The target is a response regulator transcription factor from Microbacterium, possibly a single domain of it.

Target sequence: MGASSPMIAVVIDDDAAERSSVIEVLARAGLAVHSVSPATAVESVRRYSPVVTVLSIDIPDIPDTDGFEIARRIRAESATYLVVLSTRSAQSDVILGYQSGADCYMTKPLRPLELRARVEAMLRRARRS

Starting minibinder: MNKISFFNALLDLVTLGFDINEETLEEYLGLEDQAGIDEEDLEDIKEDVDEDKEEEEESGFEPEALEQMREVIEILIEKLKERQ

Here is the predicted structure of the unmutated complex.
Amino acid sequence: MGASSPMIAVVIDDDAAERSSVIEVLARAGLAVHSVSPATAVESVRRYSPVVTVLSIDIPDIPDTDGFEIARRIRAESATYLVVLSTRSAQSDVILGYQSGADCYMTKPLRPLELRARVEAMLRRARRS
Amino acid sequence: MNKISFFNALLDLVTLGFDINEETLEEYLGLEDQAGIDEEDLEDIKEDVDEDKEEEEESGFEPEALEQMREVIEILIEKLKERQ
């Protein structure tokens, strides 16, 4: 058992199966995972200071709520490695994701091996610095 | 934009089938307007790509995508050298 506390990940995803897949990927990377609601996403990132945040922007609670706005708010307060998950695959949507502060934009359906690859690559590079 | 997001944006470009041309690269990746991505940064990103290629299956990235990324990075490095 390691003597130090693990690094933290935050997950914001309303789809239960997708959320479970994301949690499994992040836990296998050695991260302590907190799953939170969209309403508490920004507060939770502030509180937990996660190294990785996975945000599904396909949030159905409020029809005109801009999921990219949540990403912008998270980026305004945190340098977290921000992964945006989205059903939106148009070039303009992908560009908007990166402009909103995403470090990684992944289209749905979730590809767990790709998420793992991107997260582990980030962790490798963070450990070297 | 930082080196990590540049790597991922480039990976998206090569895997999602977007047109790869000078204007698209500049608009999509924001290269011309980014003060933080210079020739040294591009060399660092190329090294990260090469490391992932060396790891093969363990990297989890498609070999063909990594090769395309490397080729695009080489083009960008060459263009930056011409600006000197």

Every structure here was predicted, and every change in binding was judged by a computational model rather than measured.

The first variant replaced F with L at position 7, in the binder's first helix, where the ring had only grazed the target's R125. Predicted affinity fell. The model could not place this variant on the target with confidence, and so light a contact did little to explain the loss. The starting design remained the parent, the best so far and the base for the next replacement.

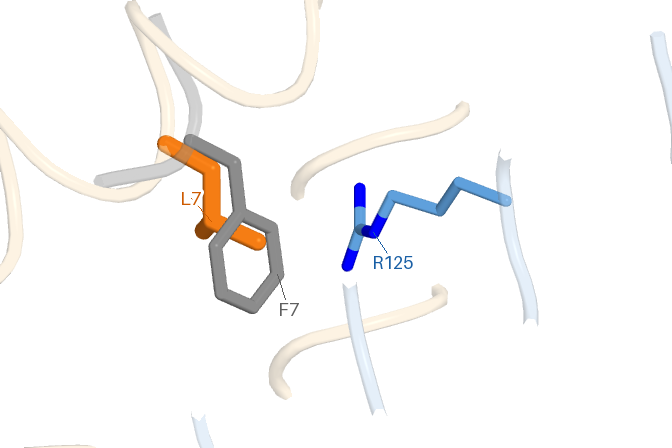
F to L at binder position 7 beside the target's R125, with the old side chain gray, the new one orange and target residues blue. These views use one predicted model apiece and draw its polar contacts as dashes; only those that persist from model to model count as bonds in the text.

Three replacements in that helix came together: S to A at position 5, N to Q at position 8 and A to I at position 9. S5 had rested against the target's D103, and A9 against its Y98. N8 had hydrogen-bonded to the target's Y81 and the D103 backbone, made a backbone hydrogen bond with Y98, and lain against Y98 and C104. The predicted loss was large, and no reliable pose emerged. Longer side chains at 8 and 9 may have crowded a close fit, though no single replacement could be blamed.

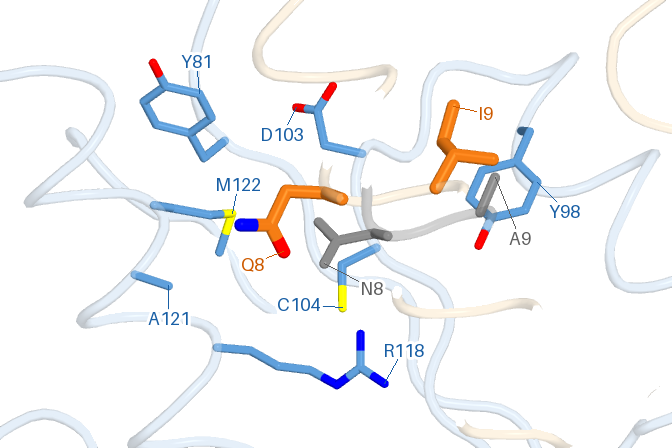
N to Q at position 8 and A to I at position 9, with target residues including Y81, Y98, D103 and C104.

Another variant combined F to W at position 18, E to A at position 32 and I to L at position 37. F18, in a loop, had lain against the target's Q91 and V94, while E32 in the second helix and I37 in a later loop had no lasting contact. The modelled interaction got stronger, and this became the parent. W18 kept the same partners, and A32 and L37 stayed off the target. The broader ring may have covered V94 better, but its effect was never separated from the others.

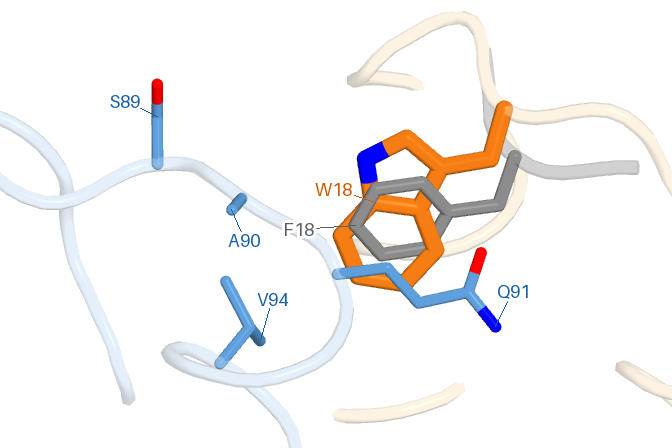
F to W at position 18, with the target's S89, A90, Q91 and V94.

Next came N to L at position 8, A to F at position 9 and L to K at position 11. N8 had supplied its web of hydrogen bonds, A9 had sat against the target's Y98, and L11 had leaned on its R118. Predicted affinity fell sharply, leaving no trustworthy pose. Any of the three could have contributed: leucine cannot hydrogen-bond through its side chain, phenylalanine needs far more room than alanine, and lysine would bring a positive charge toward R118.

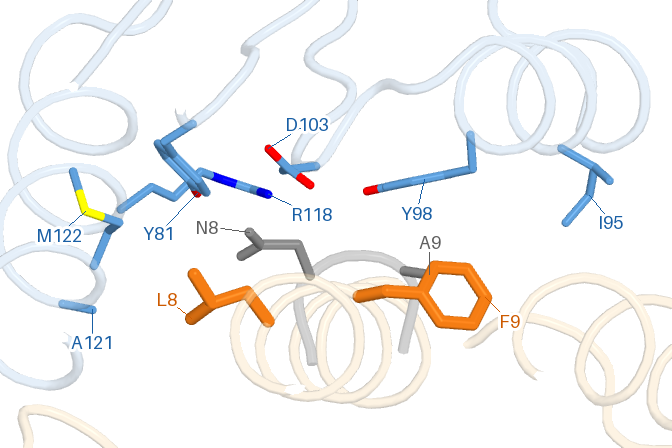
N to L at position 8 and A to F at position 9, with target residues including Y81, Y98, D103 and R118.

D to S at position 12 altered a first-helix residue that had touched the target's V94 and Y98, hydrogen-bonded to Y98 and formed a salt bridge with R118, while lying near the like-charged E114. This was predicted to weaken binding. S12 still bonded to Y98 and found the backbone of the target's Y105, but the salt bridge and close packing were gone. Those apparently mattered more than any relief from repulsion.

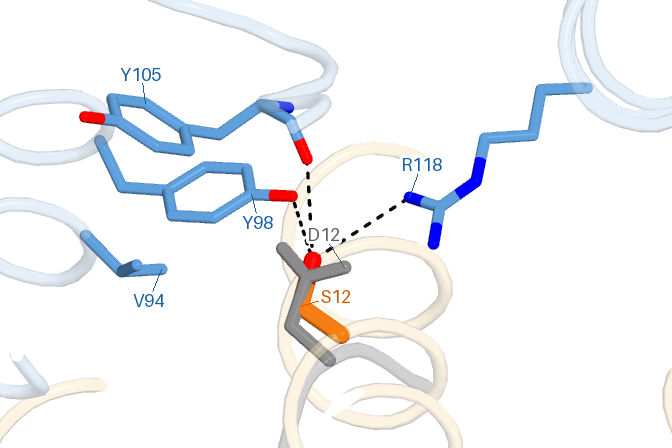
D to S at position 12, with the target's V94, Y98, Y105 and R118.

A to M at position 9 was joined by D to P at position 48 and E to A at position 51, both in the third helix. A9 had lain against the target's Y98, D48 had formed salt bridges with its R125 and R128, and E51 had paired with R128. The result was a predicted loss. M9 still touched Y98, but P48 and A51 held nothing. The binder's L13 reached the target's Q91, while I4 lost Y81 and M122, and N8 lost C104. Removing acids opposite arginines was a plausible cause, as was putting proline in a helix.

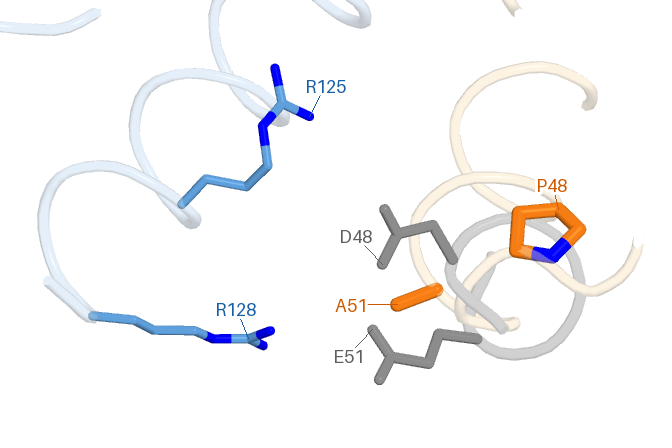
D to P at position 48 and E to A at position 51, with the target's R125 and R128.

L to A at position 31 shortened a second-helix side chain that had rested on the target's I95. The modelled interaction got weaker. A31 no longer reached the target, and the binder's Y28 lost I95 too, suggesting that leucine helped seat this helix against a hydrophobic patch.

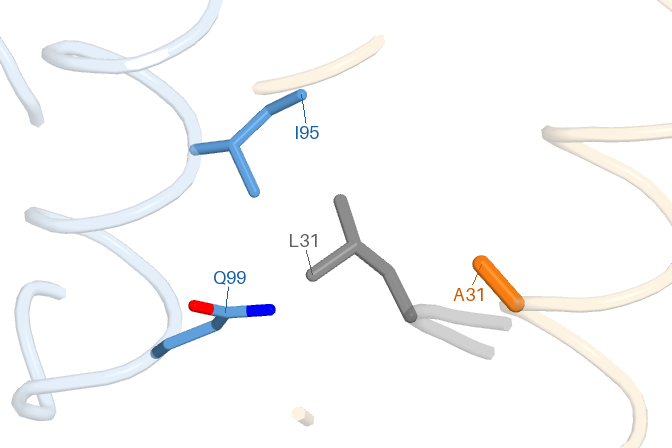
L to A at position 31, with the target's I95 and Q99.

A further variant made L to V at position 31, along with G to A at position 60 and F to H at position 61 in a loop. L31 had touched the target's I95, G60 had brushed its A117, and F61 had lain across A117, R118 and A121. Predicted affinity dropped steeply, and the binder's placement became uncertain. Valine's shorter reach, histidine's polarity and the loss of glycine's flexibility were all possible causes.

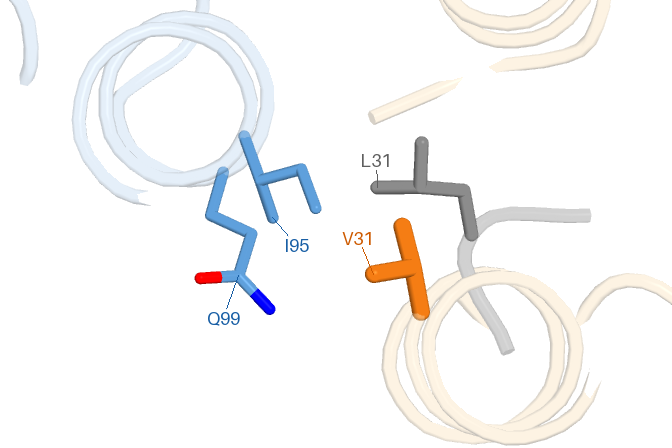
L to V at position 31, with the target's I95 and Q99.

E to V at position 27, in the second helix, replaced a residue that had hydrogen-bonded to the target's Q91. It was predicted to weaken binding. V27 settled against the target's I95 and the pose shifted. The binder's L13 met V94 and I95, and L16 met Q91, but I4, N8 and L11 let go of M122, C104 and R118, respectively. The glutamate's hydrogen bond may have helped keep the binder aligned.

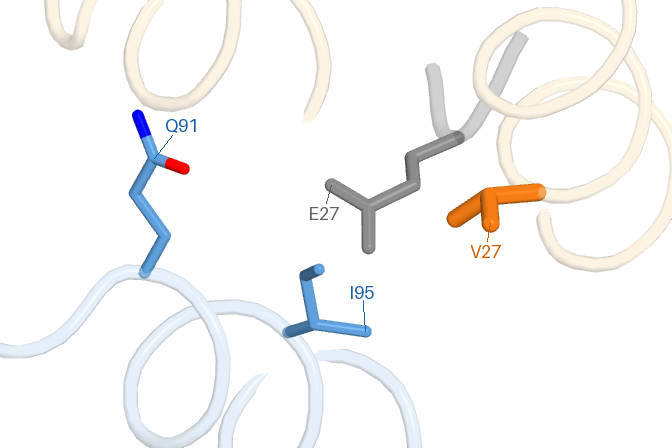
E to V at position 27, with the target's Q91 and I95.

L to V at position 16 trimmed a first-helix residue that had only skimmed the target's V94 and T107. Predicted affinity fell. V16 made no lasting contact. That light touch may have been useful, or valine, which favors helices less than leucine, may have unsettled the local structure.

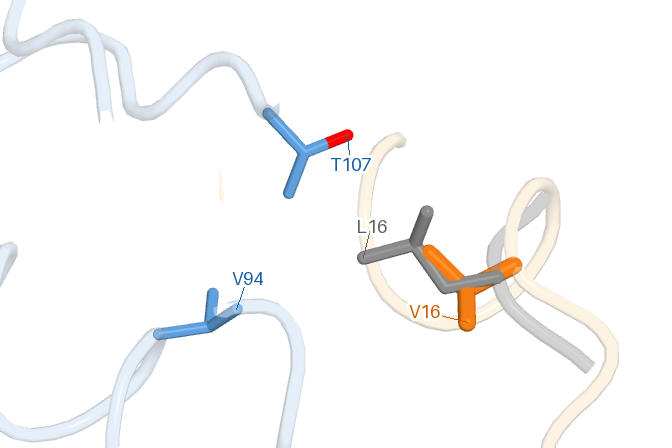
L to V at position 16, with the target's V94 and T107.

S to R at position 59 changed a third-helix residue in faint contact with the target's A117. Predicted binding was essentially unchanged, and the parent was kept. R59 came near the like-charged R125 of the target. The binder's L31 gained Y98, while I4, N8 and L11 lost M122, C104 and R118. The contacts did not explain why this came out even.

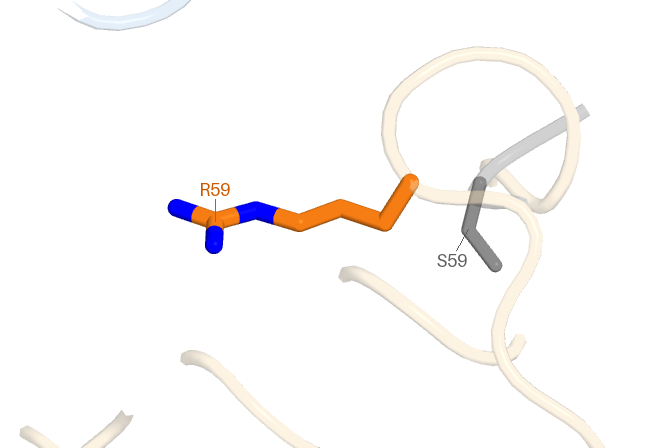
S to R at position 59, with the old binder laid onto the new pose and no target residue close enough to draw.

A to L at position 35 enlarged a second-helix residue that had no regular contact with the target. This brought a predicted gain and a new parent. L35 also stayed off the target, but the binder's L31 moved from I95 to Y98, while M1 lost Y98 and S5 lost its packing against D103. The benefit was presumably indirect, perhaps through a change in how the binder's helices fitted together.

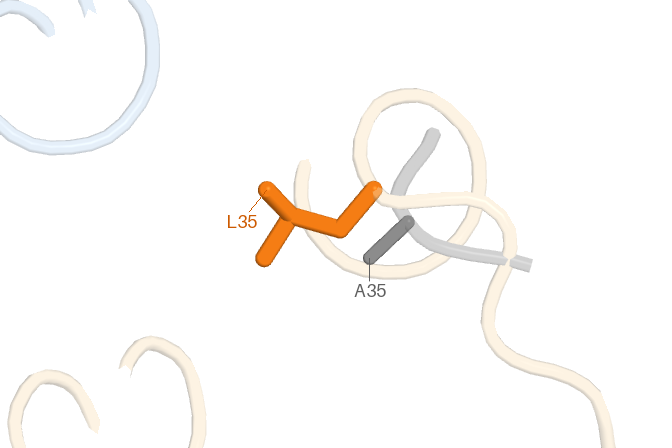
A to L at position 35, with no target residue close enough to draw.

S to A at position 5 was then tried alone. In this parent, the serine had hydrogen-bonded to the target's D103. Predicted affinity rose, and the replacement was carried forward. A5 nestled against D103 without that bond, and the binder's D48 lost its salt bridge to R128. Alanine's preference for helices may have outweighed those losses. The result also hinted that the earlier triple variant containing A5 had suffered at positions 8 or 9, although its parent differed.

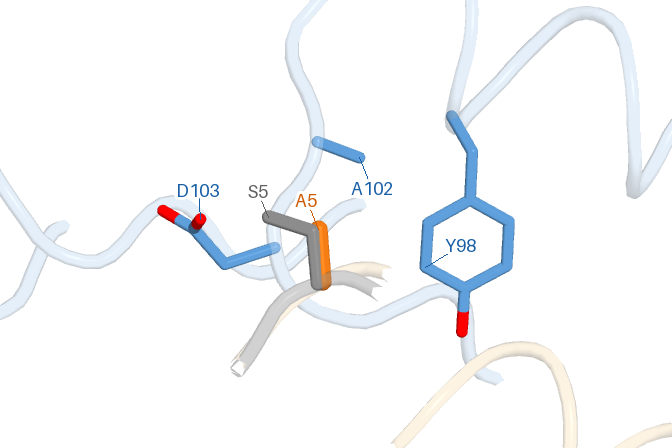
S to A at position 5, with the target's Y98, A102 and D103.

I to F at position 4 put a ring where the first helix had rested against the target's Y81, M122 and R125. The modelled interaction weakened. F4 kept those partners and added the target's A121, so touching more was not enough. The rigid ring may have fitted this space less comfortably than isoleucine.

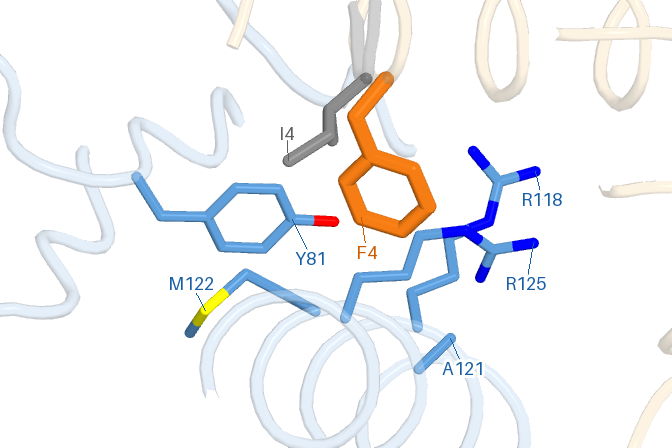
I to F at position 4, with the target's Y81, R118, A121, M122 and R125.

E to A at position 27 removed a side chain that, in this parent, both hydrogen-bonded to the target's Q91 and lay against its I95. A predicted loss followed. A27 only grazed I95, though the binder's N8 regained its bond to Y81. Neither alanine nor the earlier valine could bond to Q91, which pointed to the glutamate's polar tip as useful.

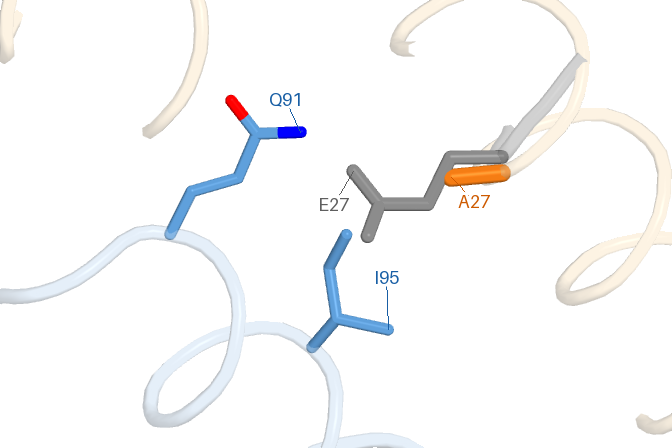
E to A at position 27, with the target's Q91 and I95.

D to S at position 12 was tried on the newer parent, where the aspartate still engaged the target's V94, Y98 and R118. Predicted affinity fell again. S12 kept only the hydrogen bond to Y98. The binder's L31 picked up Q99, but F7 lost R125, L11 lost R118, and Q34 lost its bond to Q99. A loss in both backgrounds supported a role for the aspartate's charge and reach.

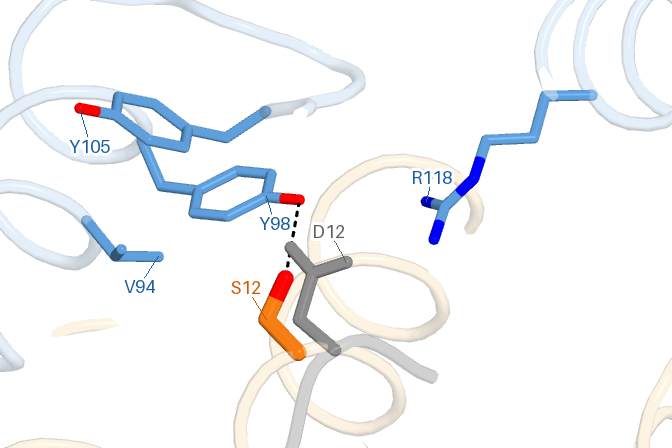
D to S at position 12 in the newer parent, with the target's V94, Y98, Y105 and R118.

T to I at position 15, in the first helix, came with D to E at position 50 and S to T at position 59, in the third. T15 had brushed the target's R118, S59 had brushed its A117 and R124, and D50 had held nothing. Predicted affinity stayed about level, so the parent stood. I15 lightly touched E114 and R118, while E50 and T59 stayed clear. The binder's M1 gained D103 and N8 bonded to Y81, but I4 lost M122. These peripheral positions probably contributed little, unless their effects cancelled.

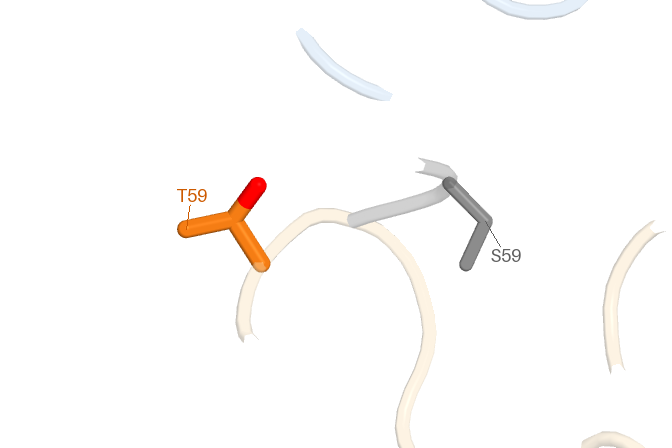
S to T at position 59, with the old binder laid onto the new pose and no target residue close enough to draw.

The best design overall therefore carried S to A at position 5, F to W at 18, E to A at 32, A to L at 35 and I to L at 37. Its interface was modelled with confidence, and its predicted binding was far stronger than that of the start.

Final sequence: MNKIAFFNALLDLVTLGWDINEETLEEYLGLADQLGLDEEDLEDIKEDVDEDKEEEEESGFEPEALEQMREVIEILIEKLKERQ

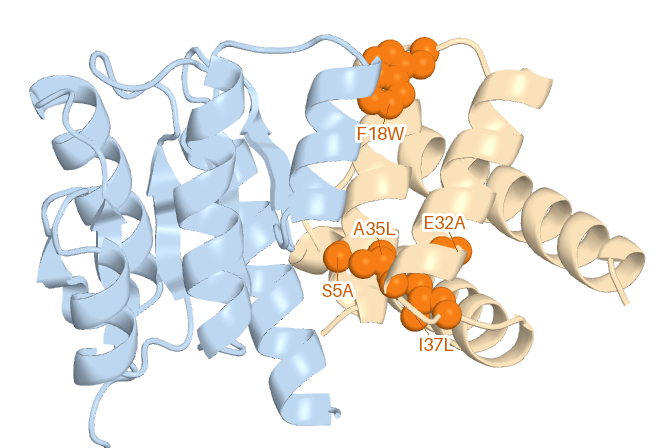
The whole final complex, with the target pale blue, the binder pale orange and side chains that differ from the start as orange spheres.

The predictions favored a first helix fitted closely around the target's Y98 and D103, with small alanines at binder positions 5 and 9, asparagine at 8 for hydrogen bonding, and aspartate at 12 to link Y98 with R118. Isoleucine at 4 suited the target's Y81, M122 and R125, with F7 and L11 resting along arginines.

At the target's Q91, V94 and I95, they favored nonpolar cover with a polar anchor: a large ring at binder position 18, tyrosine at 28 and glutamate at 27. Nearby, leucine suited positions 16 and 31, and also 35 away from the target. The binder's acidic D48, E51 and D52 faced the target's R124, R125 and R128, while F61 covered A117, R118 and A121.

The predictions went against extra bulk at binder position 4, leucine at 7, shorter side chains at 16 and 31, and removing the acids at 12 or 27. Variants that enlarged 8 or 9, stripped the acids at 48 and 51, or made 61 polar also lost predicted affinity, though those replacements were only tested in combination.